Designing a minibinder against a bacterial YbaK domain protein

A methionine, with its long, flexible, hydrophobic side chain, sits in a loop at the site considered here, among other nonpolar residues and several charged ones. It belongs to the target, a bacterial YbaK/aminoacyl-tRNA synthetase-associated domain-containing protein.

Target sequence: MSVERVREYFRGKGIEERILEFDVSSATVELAAKALHCEGKRIAKTLSFHVGDRVILIVTAGDAKIDNQKYKSQFGAKARMLSCDEAELLTGHPVGGVCPFAVNDGVDVYLDQSLRRFETVFPACGSSNSAIELTAEELEEHSDSLGWVDVCKGWK

The starting binder has 85 residues: DDDDYFDEEFNLEAPKIFTVREIRRLLREIIRKNRRRKKLRRQLRRFIRELRDIPEDQRAYFMMQIDFDYDGGFDLFLSFEIVEQ

This is the structural model for those sequences.
Amino acid sequence: MSVERVREYFRGKGIEERILEFDVSSATVELAAKALHCEGKRIAKTLSFHVGDRVILIVTAGDAKIDNQKYKSQFGAKARMLSCDEAELLTGHPVGGVCPFAVNDGVDVYLDQSLRRFETVFPACGSSNSAIELTAEELEEHSDSLGWVDVCKGWK
Amino acid sequence: DDDDYFDEEFNLEAPKIFTVREIRRLLREIIRKNRRRKKLRRQLRRFIRELRDIPEDQRAYFMMQIDFDYDGGFDLFLSFEIVEQ
Repeated sequence: MSVERVREYFRGKGIEERILEFDVSSATVELAAKALHCEGKRIAKTLSFHVGDRVILIVTAGDAKIDNQKYKSQFGAKARMLSCDEAELLTGHPVGGVCPFAVNDGVDVYLDQSLRRFETVFPACGSSNSAIELTAEELEEHSDSLGWVDVCKGWK
Repeated sequence: DDDDYFDEEFNLEAPKIFTVREIRRLLREIIRKNRRRKKLRRQLRRFIRELRDIPEDQRAYFMMQIDFDYDGGFDLFLSFEIVEQ
């Protein structure tokens, strides 16, 4: 049902036909890169965290890792990841399909600067076998993000 | 080496797919390389025991984060979910 949730969300934006669905899993950066025949760094992975009572998502490039000091400076607290069970319950998307689209009310979305290296990136669309190709500007628009952050290392 | 060791590449902040066998192997390697961190080893062994009844070839989403404090403490996060066929 989660890809249908994202499909309905994108129907309101006029881009639902751009959703890519695979016969194979795209549930990880490596699997998505294989399914799309692209570099893993162009996969836009979505990480989920608790910040006090908030739940946030941070969308990063596939090769980027959270930098604990930058994260703490940005959010005022040490990073606390959601578990697999919490991710589905709190974001509205299953493990392997967590994405910044059509998330539960009250979930805040941030986009990491590591994504801006590329003309287009591939976030998931709410299932373990879906993705969409978006520019950074389209991602910012369609995710209803709160803005860009710089909280990752290892991406150059 | 007798010194405790943790490779940051062991940290998996996004789900990756492993077999249960691969998860056990990874956690046992961390246990072996962290001889002085008794509390860490105990927690990792407890997690390995929770996987006991799952077939070794079963695939799972796995996330792990271990952050070591300056004074020798640590925060451990482990999360696991079976990949449904």

The binder meets the target mainly through three strands and a loop. Every mutation is made in the binder, and each variant is compared with the template, the best design up to that point. The structures and binding effects described here may be plausible, but all are computed and none is measured.

Variant 1. With methionine 63 changed to leucine and phenylalanine 77 to alanine, much predicted affinity is lost. In the template these residues, on the second and third strands, together cover target Met81 through Cys84. The variant has no reliable bound arrangement. Losing the aromatic ring could leave a hydrophobic gap, but the branched leucine may also contribute.

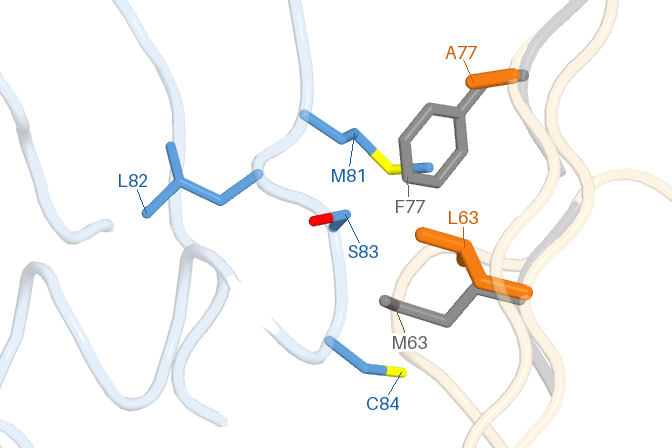
Methionine 63 to leucine and phenylalanine 77 to alanine, overlaid on the earlier pose by target Met81 through Cys84, with old side chains gray, new ones orange and target residues blue. Each close-up shows one of several predicted models, with close polar atoms joined by dashes; the discussion ignores those that don't recur across predictions.

Variant 2. The complex bearing glutamate 13 to tyrosine and phenylalanine 18 to leucine is likely looser than the template's. Binder Glu13, in the loop, rests against target Lys65 and Ile66 and hydrogen-bonds to the Ile66 backbone, whereas Phe18 makes no lasting contact. A ring may suit that polar contact poorly, though the variant's placement is uncertain.

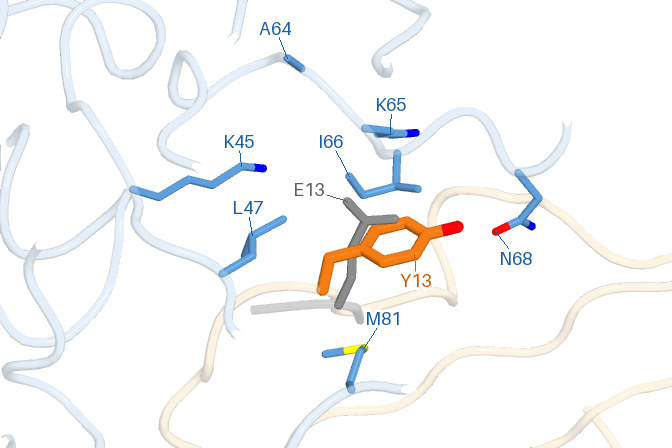
Glutamate 13 to tyrosine, near target Lys65 and Ile66.

Variant 3. After glutamate 13 to arginine alone, predicted affinity is sharply reduced, and no dependable binding mode emerges. Arginine is longer than glutamate and brings a positive charge beside target Lys65, so size and repulsion may both matter.

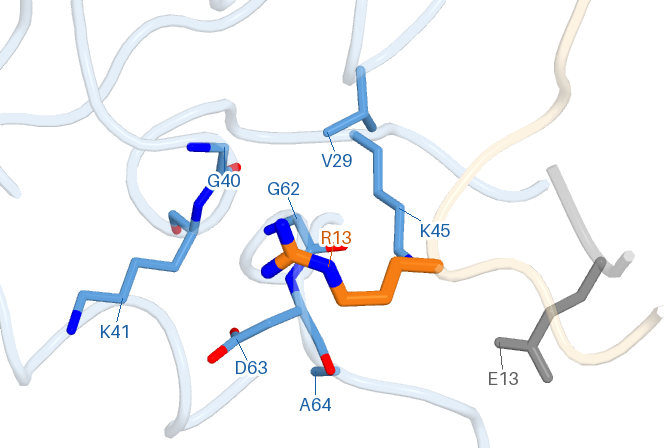
Glutamate 13 to arginine, overlaid on the earlier pose near target Lys41, Lys45 and Asp63.

Variant 4. Changing proline 15 to tyrosine and phenylalanine 80 to valine costs a great deal of predicted affinity. Binder Pro15 sits against target Val95, while Phe80 only grazes target Cys84. The variant cannot be placed with confidence. Proline offers both a compact nonpolar surface and a stiff backbone, so its loss is a plausible cause, though not an isolated one.

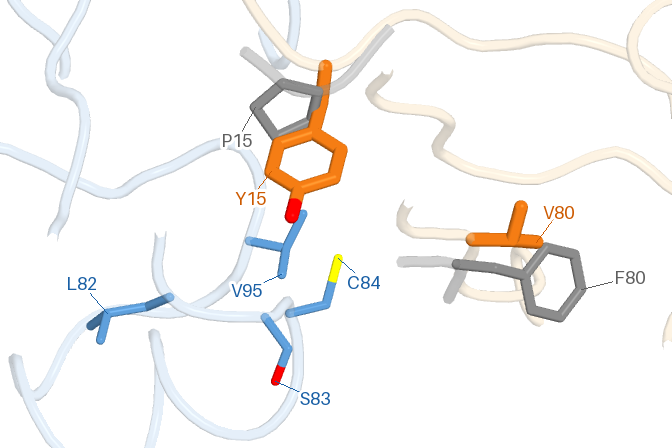
Proline 15 to tyrosine and phenylalanine 80 to valine, with target Ser83, Cys84 and Val95.

Variant 5. With tyrosine 61 to serine and aspartate 75 to glutamine, the complex is likely far looser, and its geometry is unresolved. Binder Tyr61 lies on target Ala27 and Val95, and Asp75 forms a salt bridge with target Lys78. Serine is too small to replace the ring and glutamine has no charge, so either could be responsible.

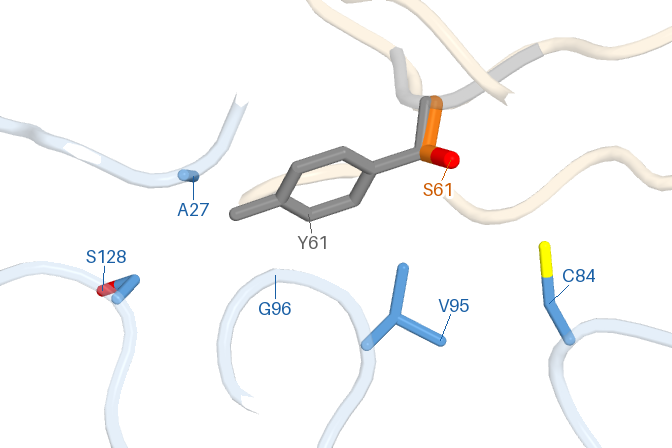
Tyrosine 61 to serine, overlaid on the earlier pose by target Ala27, Val95 and Gly96.

Variant 6. After glutamate 13 to glutamine and alanine 14 to glutamate, predicted affinity is greatly improved. Binder Gln13 keeps the packing and backbone hydrogen bond of its similarly shaped predecessor. Ala14 only brushes target Lys45 and Leu47, but Glu14 lies against Lys45 and forms a salt bridge with it. That charge pair is the likeliest explanation, though neither mutation is tested alone. Both enter the template.

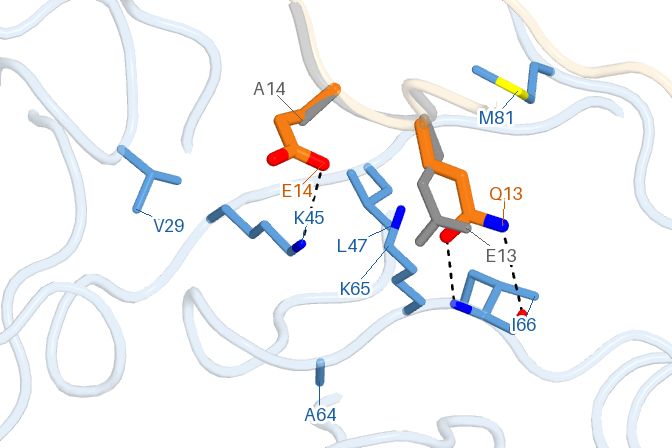
Glutamate 13 to glutamine and alanine 14 to glutamate, with target Lys45, Lys65 and Ile66.

Variant 7. As a result of proline 15 to histidine and tyrosine 70 to serine, much predicted affinity is lost. Binder His15 reaches target Ser83 and Cys84 as well as Val95, and position 70 stays clear of the target. Elsewhere, hydrogen bonds from binder Asn11 to target Lys65 and binder Asp67 to target Asn68 disappear, and Asp67 now leans on target Lys78. The extra contacts may come at the price of a shifted interface.

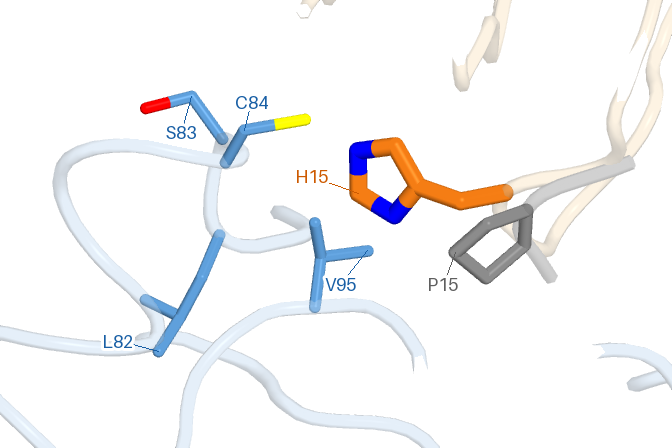
Proline 15 to histidine, beside target Ser83, Cys84 and Val95.

Variant 8. The complex bearing asparagine 11 to aspartate is likely looser than the template's. This loop position keeps its backbone hydrogen bond to target Lys65, and binder Glu8 gains one too. The contacts do not account for the decline.

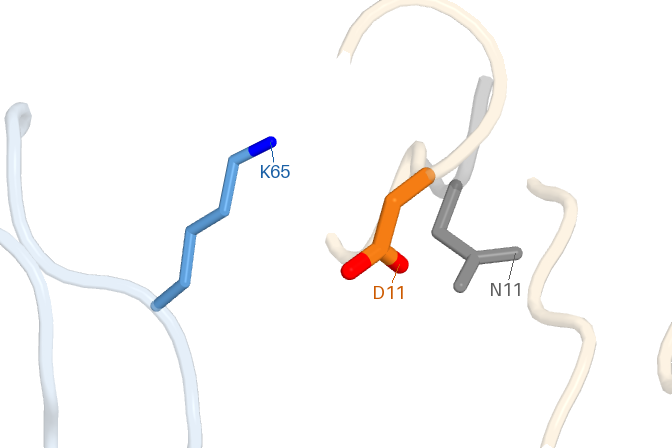
Asparagine 11 to aspartate, next to target Lys65.

Variant 9. After aspartate 67 to leucine, predicted affinity is strongly reduced, with no trustworthy bound structure. Binder Asp67, on the second strand, hydrogen-bonds to target Asn68. Leucine is similar in shape but cannot make that side-chain bond, which suggests that this spot needs a polar partner.

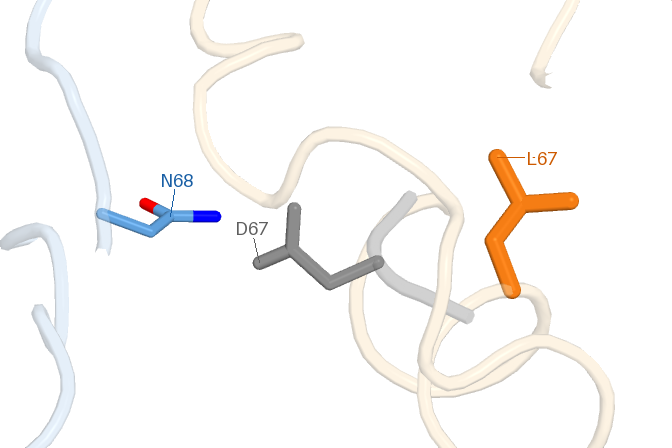
Aspartate 67 to leucine, overlaid on the earlier pose by target Asn68.

Variant 10. Changing isoleucine 17 to methionine and methionine 63 to phenylalanine brings a large loss of predicted affinity. In the template, Ile17 on the first strand touches target Thr28, and Met63 nestles against target Met81, Ser83 and Cys84. The variant finds no convincing position. Both replacements are hydrophobic, so shape is a likelier problem than polarity.

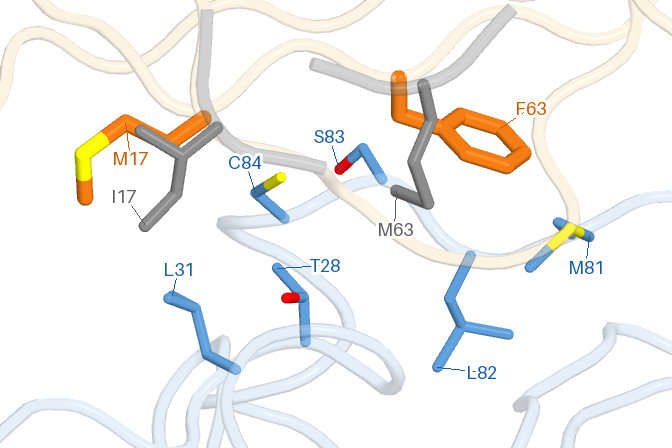
Isoleucine 17 to methionine and methionine 63 to phenylalanine, with target Thr28, Met81 and Cys84.

Variant 11. With lysine 16 to arginine and tyrosine 61 to isoleucine, the complex is likely much looser and cannot be modelled reliably. Binder Lys16 pairs with target Glu30, and Tyr61 here spans target Ala27, Val95 and Gly96. Arginine preserves the charge, so suspicion falls more on the loss of the flat ring, without proof.

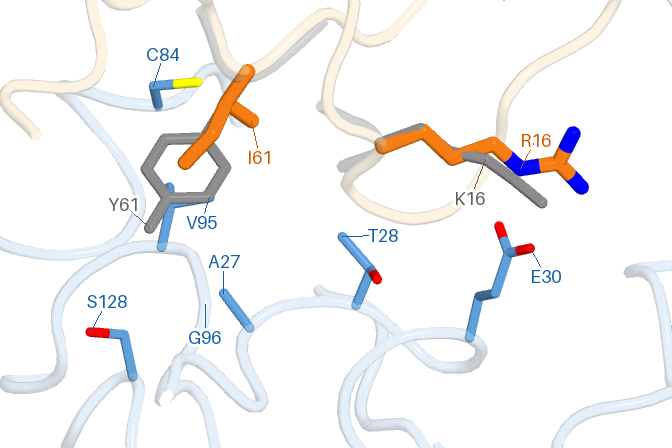
Tyrosine 61 to isoleucine and lysine 16 to arginine, with target Ala27, Glu30 and Val95.

Variant 12. After glutamate 14 to glutamine and methionine 63 to lysine, predicted affinity is heavily reduced, and the bound arrangement is uncertain. The first mutation removes the charge that pairs with target Lys45. The second puts a charge where methionine meets target Met81 and Cys84. Either could be costly.

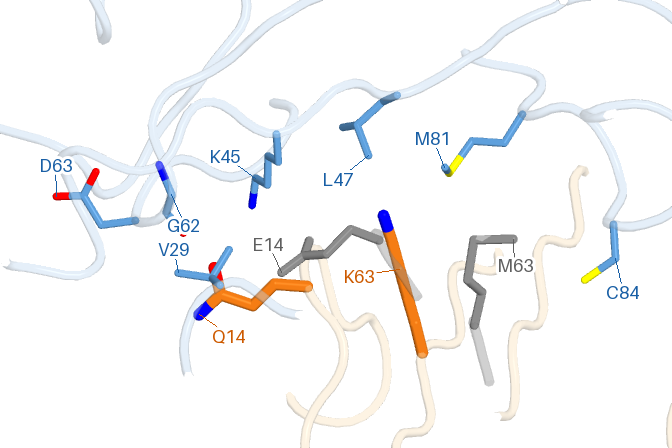
Glutamate 14 to glutamine and methionine 63 to lysine, with target Lys45, Met81 and Cys84.

Variant 13. As a result of glutamate 8 to aspartate, predicted affinity is gained. Binder Glu8, in the loop, only skims target Lys65 and Lys153, whereas Asp8 forms a salt bridge with Lys153. The charge is the same, so the shorter side chain probably positions it better. Asp8 joins the template.

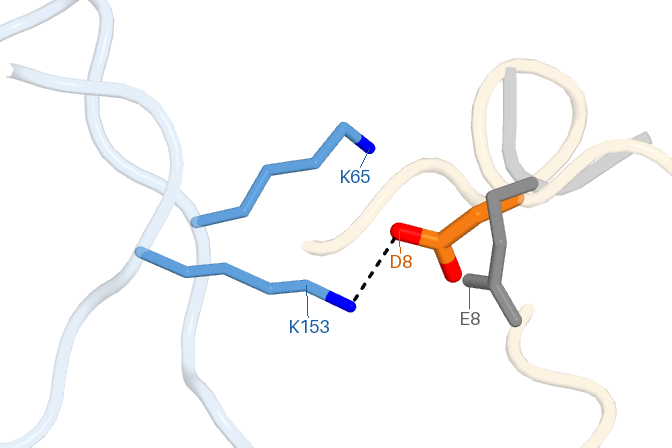
Glutamate 8 to aspartate, with target Lys65 and Lys153.

Variant 14. The complex bearing tyrosine 61 to phenylalanine and glutamate 81 to lysine is likely tighter than the template's. Binder Phe61 keeps the ring's contacts without the hydroxyl. On the third strand, binder Glu81 sits near the like-charged target Asp85, whereas Lys81 forms salt bridges with both Asp85 and Glu88 and still touches Cys84. Binder Glu14 also gains contact with target Val29, and binder Gln65 with target Met81. Turning repulsion into attraction probably helps, though the two mutations are not separated. Both are carried forward.

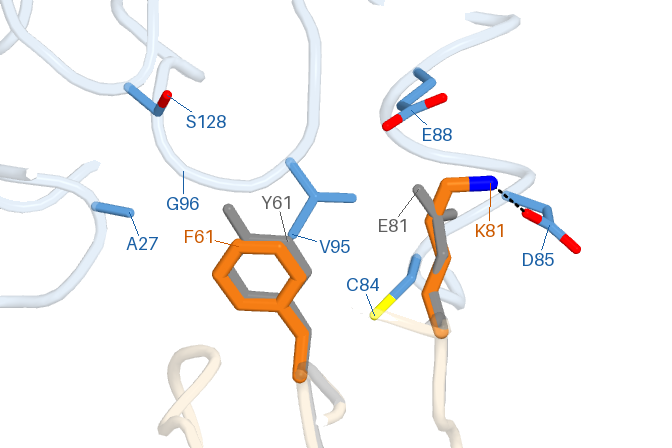
Tyrosine 61 to phenylalanine and glutamate 81 to lysine, with target Ala27, Asp85, Glu88 and Val95.

Variant 15. After methionine 63 to phenylalanine and phenylalanine 77 to tyrosine, predicted affinity is greatly reduced. Binder Phe63 adds target Leu82 to its contacts, but Tyr77 leaves target Met81 through Ser83 for Arg80. Binder Gln65 trades target Met81 for a hydrogen bond to the backbone of target Ala79, and the binder's loop loses contacts with target Lys65 and Val29. The added bulk may crowd this patch.

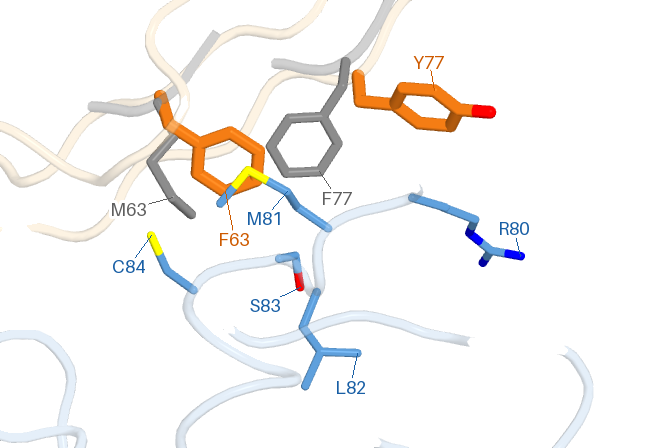
Methionine 63 to phenylalanine and phenylalanine 77 to tyrosine, with target Arg80 through Cys84.

Variant 16. With asparagine 34 changed to valine and leucine 78 to alanine, predicted affinity is essentially neither gained nor lost. Neither position, one in a loop and one on the third strand, holds onto the target before or after. Binder Gln65 slips off target Met81 at no evident cost, and the template stays as it is.

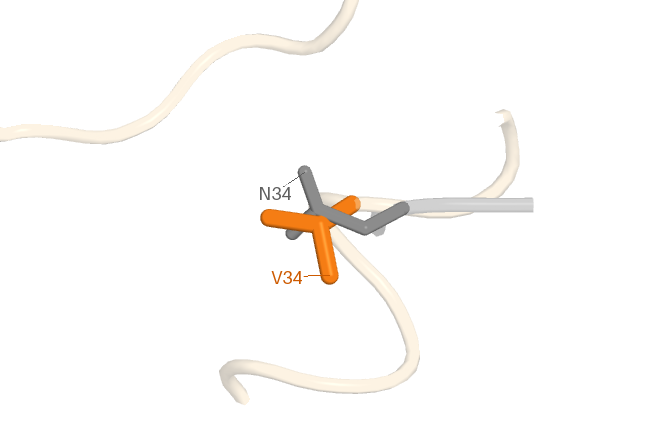
Asparagine 34 to valine, with no target residue near enough to draw.

Variant 17. The complex bearing glutamate 9 to aspartate and phenylalanine 61 to glutamate is likely far looser, with no well-defined geometry. Binder Glu9 has only a glancing contact with target Lys65. The likelier cause is position 61, where a carboxylate replaces a ring against the nonpolar target residues Ala27 and Val95.

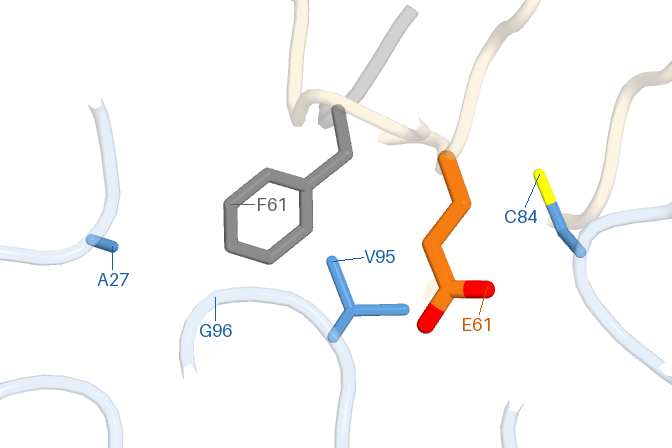
Phenylalanine 61 to glutamate, by target Ala27, Val95 and Gly96.

Variant 18. After glutamine 65 to leucine, predicted affinity is reduced. Binder Leu65, on the second strand, still touches target Met81, but binder Met63 no longer does, and binder Glu14 leaves target Val29. The branched side chain may unsettle its neighbours, despite its hydrophobic match to methionine.

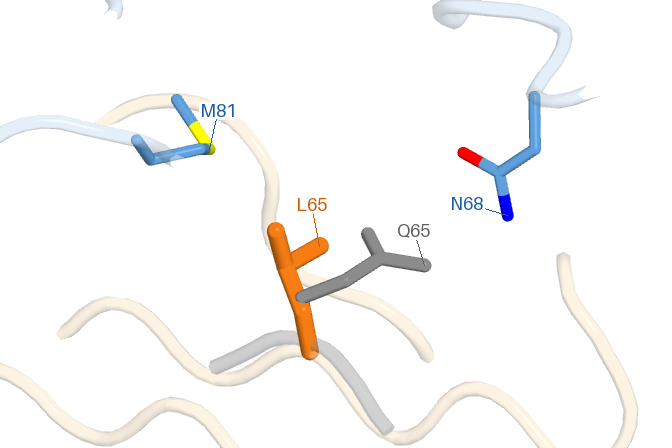
Glutamine 65 to leucine, near target Asn68 and Met81.

The best design overall is variant 14, which carries Asp8, Gln13, Glu14, Phe61 and Lys81. It has a confidently modelled interface and is predicted to bind far better than the starting design.

Final sequence: DDDDYFDDEFNLQEPKIFTVREIRRLLREIIRKNRRRKKLRRQLRRFIRELRDIPEDQRAFFMMQIDFDYDGGFDLFLSFKIVEQ

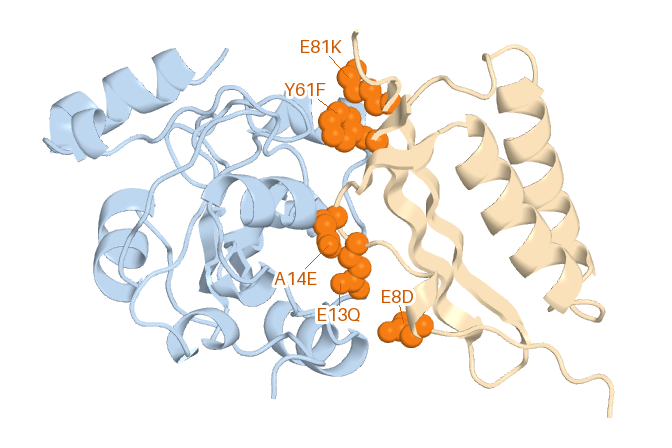
The final complex, with the target pale blue, the binder pale orange and side chains that differ from the start as orange spheres.

The predictions favor a closely fitted nonpolar centre. Binder Met63 and Phe77 cover target Met81 through Cys84, an aromatic ring at binder position 61 lies on target Ala27, Val95 and Gly96, and binder Pro15 and Ile17 meet target Val95 and Thr28. Most evidence for these positions comes from paired mutations, so their individual importance is inferred.

Around that centre, the predictions favor complementary charges: binder Asp8, Glu14 and Asp75 opposite target Lys153, Lys45 and Lys78, and binder Lys81 opposite target Asp85 and Glu88. Binder Gln13, Asp67 and Ser79 supply hydrogen bonds to target Ile66, Asn68 and Cys84. In the binder, the predictions argue against arginine at 13, aspartate at 11 and leucine at 65 or 67. Less directly, they discourage aromatic rings at 13, 15 or 63, losing the ring at 61, and replacing Met63 or Phe77.